# Side-chain substitutions in a nanobody designed against a Streptomyces SCP domain-containing protein

The target was an SCP domain-containing protein from *Streptomyces*.

Target sequence: MTSNDLLATAAQRHSADMASRDYFSHTSPDGTDPGDRITAAGYRWSTYGENIAKGQRTPADVMKSWMDSPGHRANILNCSFKEMGIGKQDSGGGPVWTQKFGAR

Starting nanobody, numbered sequentially along the chain: QVQLVESGGGLVQAGGSLRLSCAASGSISSFDGLGWYRQAPGKERELVAAITVARGTTYYADSVKGRFTISRDNAKNTVYLQMNSLKPEDTAVYYCAAQNDRENKIYWGQGTQVTVSS

Here is the predicted structure of the unmutated complex.
């Protein structure tokens, strides 16, 4: 699985939006879902996935939390995903993280 | 506040099958991920099978691929683990888990014993 700038852009945008509008969800308050966000960033996908987290301070901490969680781990270990991007936004309640997965 | 209760464990001979059930006190479609873990005596708890609620992405540990299947019935708020071609190495306590991203919390069941005799 390799890094992709378009997925990272979409991930950063979602983390920033969650922090800015004070919500924590895969779906934004206006109904936008993870697929819509990577499409808007210019990523053409055949499949996608998303992990989110809030409060962990370091990449190592967030990865541990995701790997300890059944759905998050399923996304990380899914061999159909070829590309990934991560975003992080500081907020009053701690950092907000988004991990985006995809294949074209 | 959400409770998970496993059932379907027991003693079975090698080569046999069992289906584990995990009944939730609330809607399983409101979770973000569902999974089955197991822990054998003296070993660390391991994720055996998982499914994401939104996209249906599945994961299986290498030791169970092709033999175990995770599934769910949203109308019954129940998660299943179908275990076929059981081996003595599958002997463990099996736990249901449900992931809630909004609460940043994983709900756990109390576990059900599976014992596979040779």
């Amino acid at each position: 699985m390799t890094s992709n700038d378009l997925l990272a852009t979409a991930a950063q945008r979602h983390s920033a939006d969650m922090a800015s509008r004070d919500y924590f969800s895969h779906t934004s308050p206006d109904g936008t879902d993870p697929g819509d966000r990577i499409t808007a960033a210019g990523y053409r996908w055949s499949t996608y996935g998303e992990n989110i987290a809030k409060g962990q301070r370091t990449p190592a901490d967030v990865m541990k939390s995701w790997m300890d969680s059944p759905g998050h781990r399923a996304n990380i270990l899914n061999c159909s995903f070829k590309e990934m991007g991560i975003g992080k936004q500081d907020s009053g309640g701690g950092p907000v993280w988004t991990q985006k997965f995809g294949a074209r | 506040q959400v409770q998970l209760v496993e059932s379907g464990g027991g003693l079975v001979q090698a080569g046999g099958s069992l289906r584990l059930s995990c009944a939730a006190s609330g809607s399983i479609s409101s979770f973000d991920g569902l999974g089955w873990y197991r822990q054998a005596p003296g070993k660390e708890r391991e994720l055996v099978a998982a499914i994401t609620v939104a996209r249906g992405t599945t994961y299986y540990a290498d030791s169970v691929k092709g033999r175990f299947t995770i599934s769910r019935d949203n109308a019954k708020n129940t998660v299943y683990l179908q275990m076929n071609s059981l081996k003595p190495e599958d002997t463990a306590v099996y736990y249901c888990a449900a992931q809630n991203d909004r609460e940043n919390k994983i709900y756990w069941g109390q576990g059900t014993q599976v014992t596979v005799s040779s």

All structures and effects described here were predicted by computation, and none was measured experimentally.

## 1. Tyr59→Leu

The first swap replaced Tyr59 in the binder's CDR2, which lay against the target's helical residues Ala74 and Leu77. Predicted engagement of the target intensified, and the variant became the parent sequence. Leucine kept both partners and added target Arg73, while binder Thr57 came into contact with Ala74. Its compact, branched side chain probably fitted this largely nonpolar patch better than the aromatic ring had.

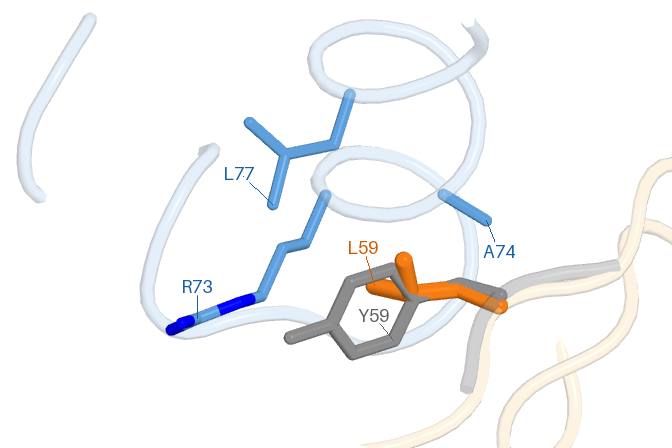
Tyr59→Leu beside target Arg73, Ala74 and Leu77, with the old side chain gray, the new one orange and the target's residues blue. Dashes in these pictures mark polar contacts in a single prediction; some don't hold up in repeat predictions, and the text doesn't count them.

## 2. Leu59→Met

The binder's new Leu59, resting on target Arg73, Ala74 and Leu77, was next changed to methionine. In comparison to the parent sequence, this variant showed a loss of predicted affinity, and leucine was retained. Methionine did not touch Arg73, and binder Thr57 lost Ala74, although binder Leu47 gained target Pro70. A flexible, unbranched chain may have filled the patch less snugly.

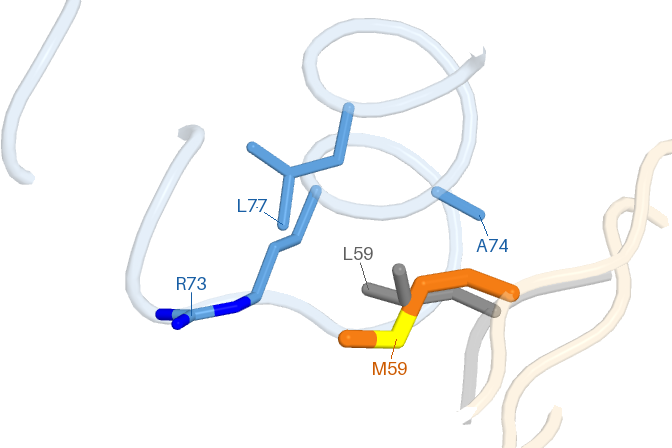
Leu59→Met with target Arg73, Ala74 and Leu77.

## 3. Arg55→Leu

Arg55 in the binder's CDR2 lay along Tyr48, a strand residue of the target, and formed a hydrogen bond to it. The computed verdict on Arg55→Leu was greatly reduced binding, so arginine stayed. Leucine touched target Tyr48 and Gly49 but could not supply the hydrogen bond, and binder Thr57 again parted from target Ala74. Nonpolar contact alone was apparently a poor substitute for arginine's long chain and polar tip.

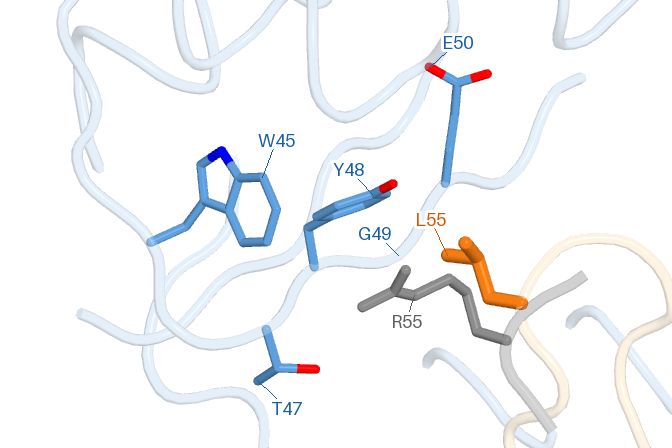
Arg55→Leu near target Trp45, Tyr48 and Gly49.

## 4. Leu59→Ile

This step exchanged binder Leu59, in contact with target Arg73, Ala74 and Leu77, for its isomer. The isoleucine variant was predicted to bind much less tightly than the parent sequence and was discarded. It touched the same target residues, so the contacts did not explain the loss. Isoleucine branches closer to the backbone than leucine does, which may have made the fit awkward.

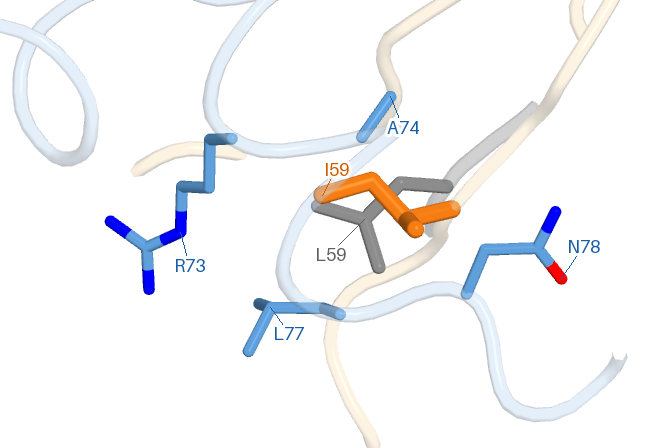
Leu59→Ile against target Arg73, Ala74 and Leu77.

## 5. Thr57→Ile

Thr57, also in the binder's CDR2, touched target Ala74 and Asn78. According to the calculations, Thr57→Ile appeared to boost binding, and it entered the parent sequence alongside Leu59. Isoleucine preserved those contacts and extended to target Phe81, while binder Arg55 gained a hydrogen bond to the backbone of target Tyr48. The swap kept threonine's branching while replacing its hydroxyl with hydrocarbon, which probably suited the nearby aromatic ring.

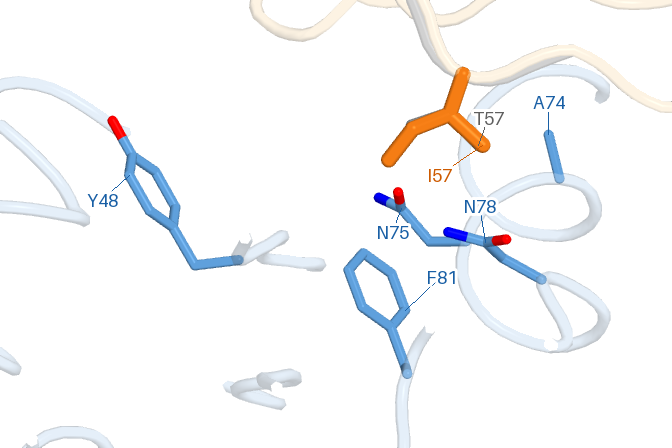
Thr57→Ile among target Ala74, Asn78 and Phe81.

## 6. Thr52→Asn

The binder's CDR2 residue Thr52 sat against Gly71 in the target helix. In the model, Thr52→Asn appeared to leave the binder far worse at binding, and it was not adopted. Asparagine nevertheless kept the contact and formed a hydrogen bond to the Gly71 backbone. Binder Tyr37 and Asn104 also gained hydrogen bonds, to the backbones of target Asp68 and Lys54 respectively. These additions left the outcome unexplained, although burying an amide can cost more than its new bonds repay.

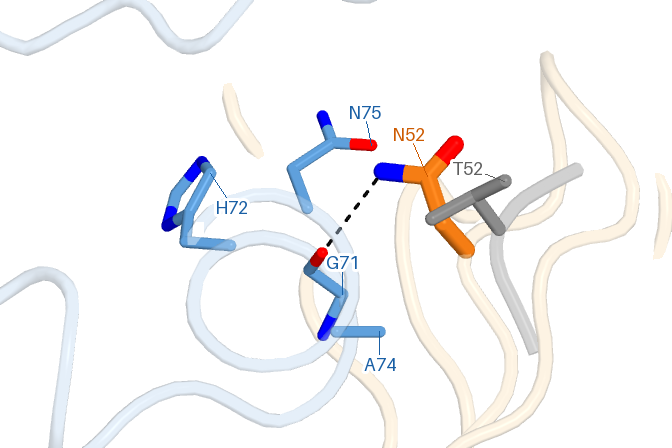
Thr52→Asn beside target Gly71, His72, Ala74 and Asn75.

## 7. Asn104→Gln

Asn104 in the binder's CDR3, which only grazed target Lys54, was lengthened to glutamine. Modelled engagement of the target intensified greatly, and Gln104 joined Ile57 and Leu59 in the parent sequence. Glutamine lay against target Phe24 and Lys54 and formed a hydrogen bond to the Lys54 backbone, although binder Arg55 lost its bond to the target's Tyr48 backbone. The extra methylene probably gave the amide enough reach to combine close packing with hydrogen bonding.

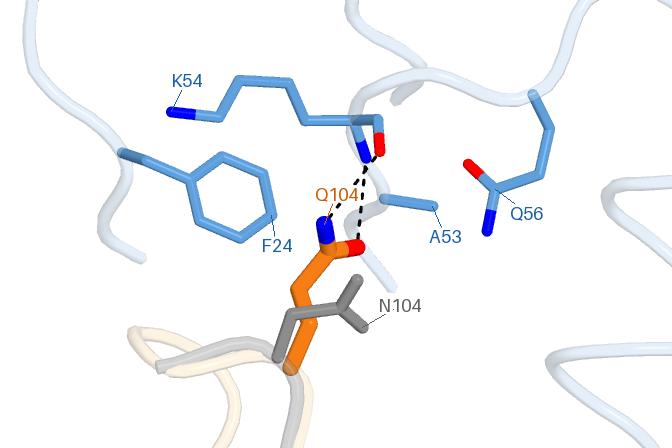
Asn104→Gln near target Phe24, Ala53, Lys54 and Gln56.

## 8. Gln99→Ile

Gln99 in the binder's CDR3 made hydrogen bonds to target Ser69 and His72 and to the backbone of Gly71 and His72, while also touching Pro70 and His72. Relative to the parent sequence, the binder carrying Gln99→Ile showed a large loss of predicted affinity and was set aside. No reliable binding arrangement emerged, so new contacts could not be assigned. Isoleucine cannot form side-chain hydrogen bonds, and their removal was the likely cause.

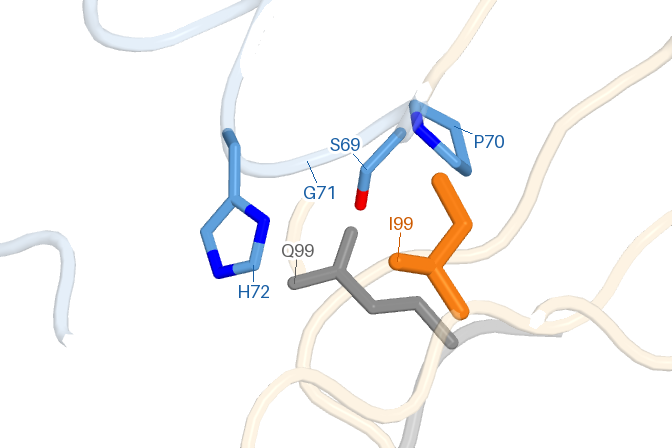
Gln99→Ile, with the variant laid onto the parent's pose, beside target Ser69, Pro70, Gly71 and His72.

## 9. Leu59→Pro

Proline was placed at binder position 59, where leucine covered target Arg73, Ala74 and Leu77. The predicted verdict was severely reduced binding, and the parent sequence was unchanged. The variant could not be placed on the target with confidence. Proline has little reach, restricts the backbone and lacks an amide hydrogen, so it may have disturbed the local fold as well as the packing.

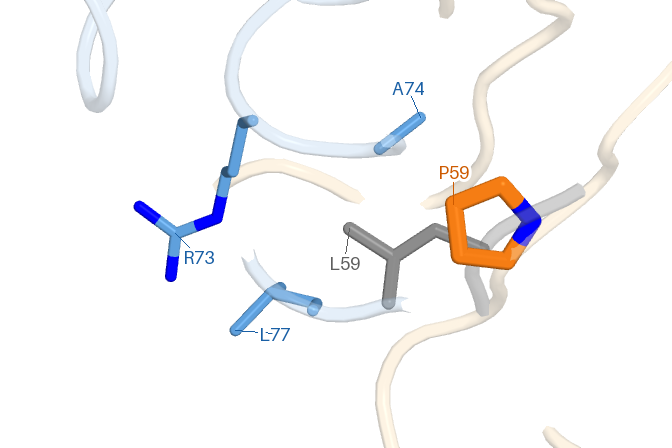
Leu59→Pro with target Arg73, Ala74 and Leu77.

## 10. Gln104→Tyr

Binder Gln104, which touched target Phe24 and Lys54 and bonded to the latter's backbone, was exchanged for tyrosine. This variant was expected to bind less tightly than the parent sequence, so glutamine remained. The ring still met both target residues, but the hydrogen bond disappeared. The site therefore seemed to reward a well-placed polar group in addition to packing.

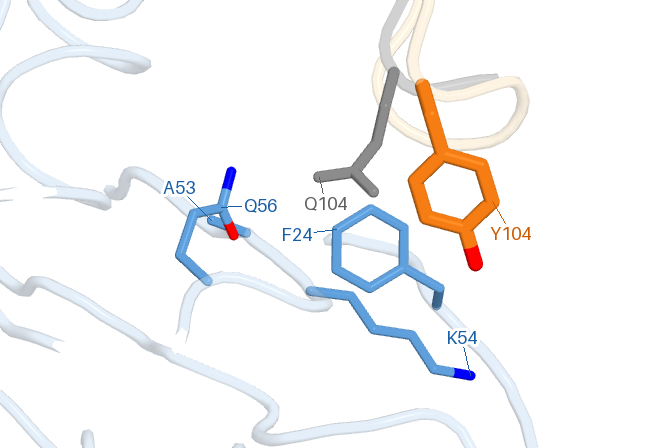
Gln104→Tyr beside target Phe24 and Lys54.

## 11. Asp101→Tyr

Asp101 in the binder's CDR3 formed hydrogen bonds with target His26 and His72 and also rested against His26. In the calculations, Asp101→Tyr appeared to compromise binding severely, and it was not carried forward. The model yielded no dependable complex. A carboxylate can accept hydrogen bonds from both histidines at once, an arrangement that a bulky, neutral ring probably could not reproduce.

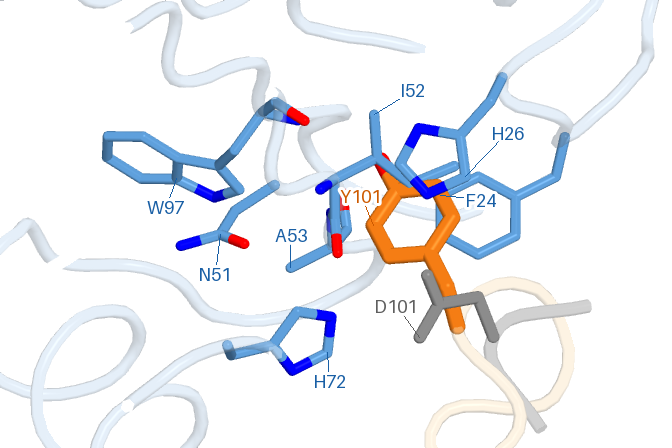
Asp101→Tyr, with the variant superimposed on the parent's pose, near target Phe24, His26, Ile52 and His72.

## 12. Gln99→Phe

This step put phenylalanine in place of binder Gln99, the hydrogen-bonding partner of target Ser69, Gly71 and His72. The swap left the modelled binder much worse at binding, and glutamine was kept. The ring touched target Ser69, Pro70 and His72 but made none of glutamine's hydrogen bonds. Binder Tyr37 lost target Pro70 and binder Ile106 lost Ser69, although binder Arg55 regained its bond to the target's Tyr48 backbone. As with isoleucine, a nonpolar side chain seemed unable to satisfy this polar site.

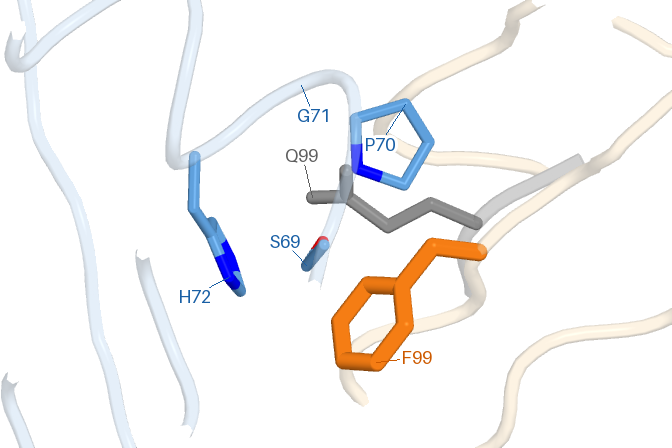
Gln99→Phe against target Ser69, Pro70, Gly71 and His72.

## 13. Ala50→Met

Ala50 in the binder's CDR2 presented its methyl group to target Pro70. With Ala50→Met, predicted engagement of the target waned sharply, and the swap was dropped. The variant's position on the target remained uncertain. Because even alanine reached Pro70, there was probably too little room for a long side chain.

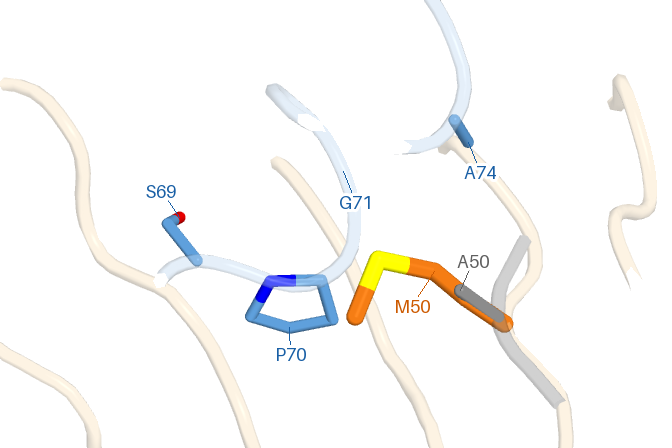
Ala50→Met, with the variant overlaid on the parent's pose, near target Ser69, Pro70, Gly71 and Ala74.

## 14. Ala50→Val

Valine was then tried at the same binder position, where alanine met target Pro70. Compared with the parent sequence, the variant showed a loss of computed affinity, and alanine stayed. Valine maintained the contact and binder Ile106 also reached Pro70, but binder Gln99 lost its hydrogen bond to the backbone of target His72. The milder penalty than for methionine was consistent with a tight space in which even modest bulk disturbed neighboring interactions.

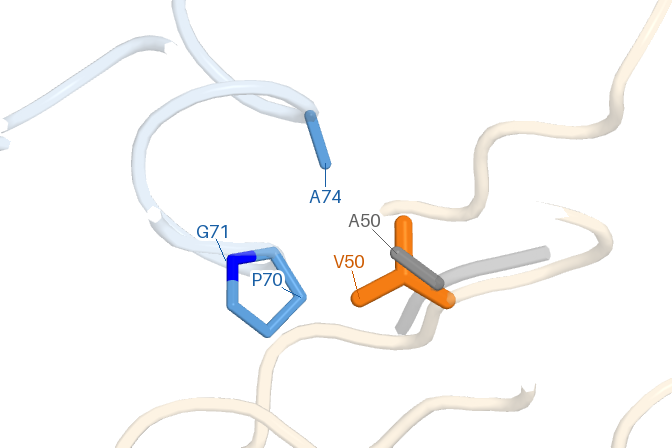
Ala50→Val beside target Pro70, Gly71 and Ala74.

## 15. Asp101→Asn

Binder Asp101, bridging target His26 and His72, was replaced by its neutral amide counterpart. The modelled verdict was greatly reduced binding, and aspartate was retained. Asparagine held no consistent contact with the target, and the binder shifted position. Since these side chains are almost equal in size, the result suggested a need for the negative charge or for the carboxylate's paired acceptor oxygens.

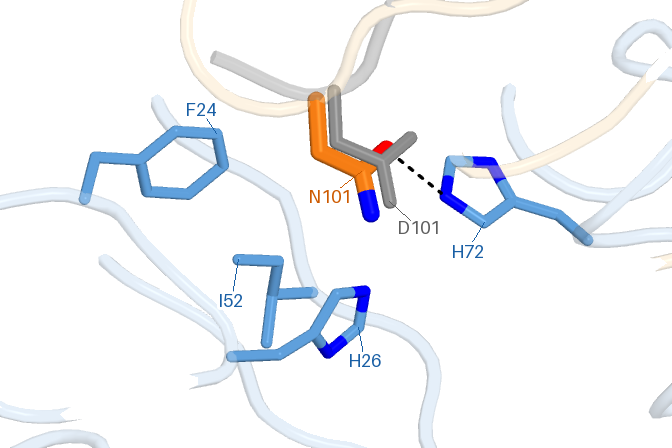
Asp101→Asn near target Phe24, His26, Ile52 and His72.

## 16. Asp101→Ser

Serine was the next replacement for binder Asp101 and its hydrogen bonds to target His26 and His72. The variant was predicted to bind far less tightly than the parent sequence, which again stood. No trustworthy docked structure was obtained. A short hydroxyl probably could not span the histidines, and the tyrosine, asparagine and serine results together pointed to the carboxylate itself as the requirement.

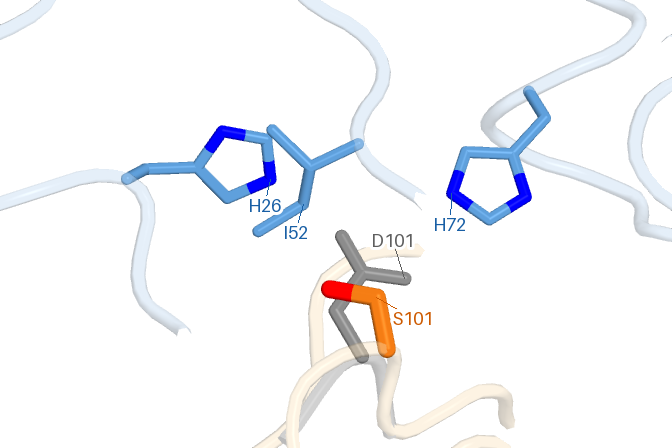
Asp101→Ser, with the variant placed in the parent's pose, near target His26, Ile52 and His72.

## 17. Ile106→Asp

Ile106 in the binder's CDR3 leaned against Ser69 in a target loop. By computation, Ile106→Asp appeared to compromise binding, so isoleucine was kept. Aspartate replaced the packing with a hydrogen bond to Ser69, and binder Gln99 gained contact with target Gly71. The bond may not have compensated for the lost nonpolar surface, or for bringing a negative charge near target Asp68.

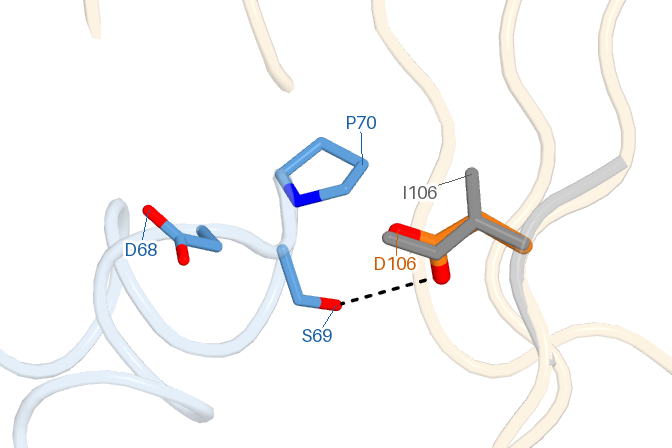
Ile106→Asp beside target Asp68, Ser69 and Pro70.

## 18. Ile106→Pro

Binder Ile106, the neighbor of target Ser69, was also changed to proline. In the model, this left the binder far worse at binding, and the swap was not kept. Proline merely brushed target Asp68 and Pro70. Binder Gln104 lost its packing against target Phe24 and Lys54, and binder Tyr37 lost Pro70. New contacts, from binder Gln99 to target Ser69 and from binder Asp101 to target Ile52, apparently did not compensate. Such scattered changes suggested that proline had reshaped CDR3.

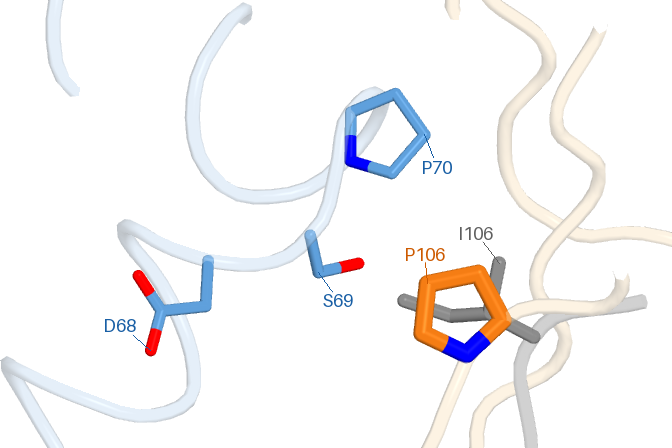
Ile106→Pro with target Asp68, Ser69 and Pro70.

## 19. Arg55→Asp

Binder Arg55, which lay against target Tyr48 and formed a hydrogen bond to it, was swapped for the shorter, oppositely charged aspartate. Predicted engagement of the target waned, and arginine remained in the parent sequence. Aspartate scarcely reached Tyr48. Both replacements at this position had lost the hydrogen bond, which supported its importance, although the contacts did not explain why leucine fared worse than aspartate.

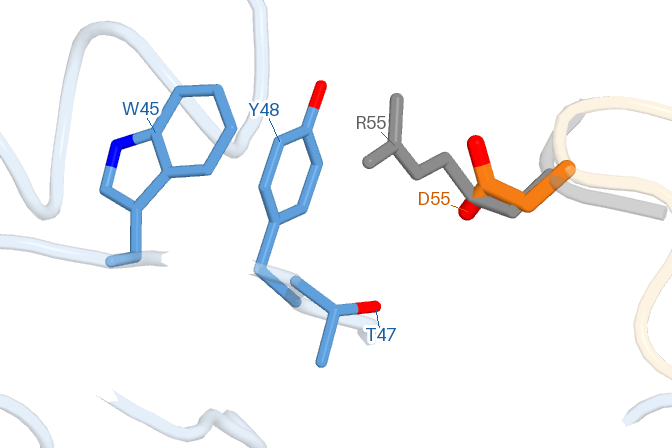
Arg55→Asp near target Trp45, Thr47 and Tyr48.

## The final design and the preferences of the target

The best design overall was the parent sequence established in step 7, carrying Thr57→Ile, Tyr59→Leu and Asn104→Gln. It was predicted to bind far better than the starting nanobody, and its interface was modelled with confidence.

Final sequence: QVQLVESGGGLVQAGGSLRLSCAASGSISSFDGLGWYRQAPGKERELVAAITVARGITLYADSVKGRFTISRDNAKNTVYLQMNSLKPEDTAVYYCAAQNDREQKIYWGQGTQVTVSS

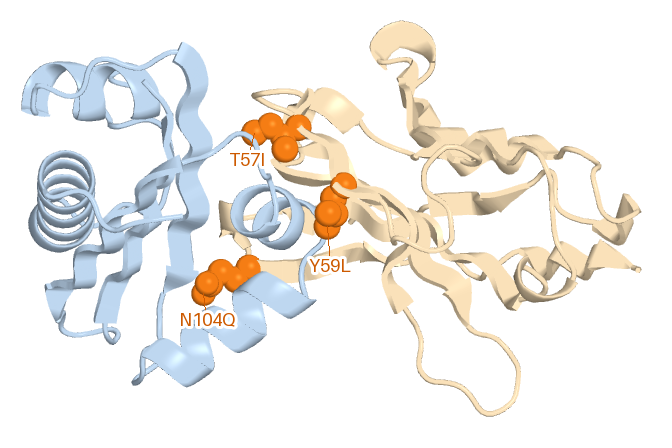
The whole final complex, with the target pale blue, the binder pale orange and the side chains that differ from the start shown as orange spheres.

The predictions favored a binder that met the target's Ser69–His72 segment and His26 with precisely placed polar groups from CDR3. These were a glutamine at binder position 99, bonding to Ser69, Gly71 and His72, and an aspartate at 101, bridging the histidines. Every replacement tried at either position was heavily penalized. At binder position 104, glutamine was preferred to asparagine or tyrosine, apparently because it could both cover target Phe24 and bond to the Lys54 backbone.

Further along the target, from Arg73 to Phe81, the predictions favored aliphatic side chains of a particular shape: isoleucine at binder position 57 and leucine at 59. They also favored binder Arg55 against target Tyr48, Ile106 against Ser69, and the small Ala50 and Thr52 against Pro70 and Gly71. The binder's framework residues Tyr37 and Leu47 touched target Pro70 and Arg73 respectively, but were never varied.

The changes to avoid, on these predictions, were added bulk at binder position 50, nonpolar residues at 55 or 99, loss of the carboxylate at 101, and proline at 59 or 106. A new hydrogen bond was not sufficient in itself, since Asn52 and Asp106 each formed one in a binder predicted to be weaker.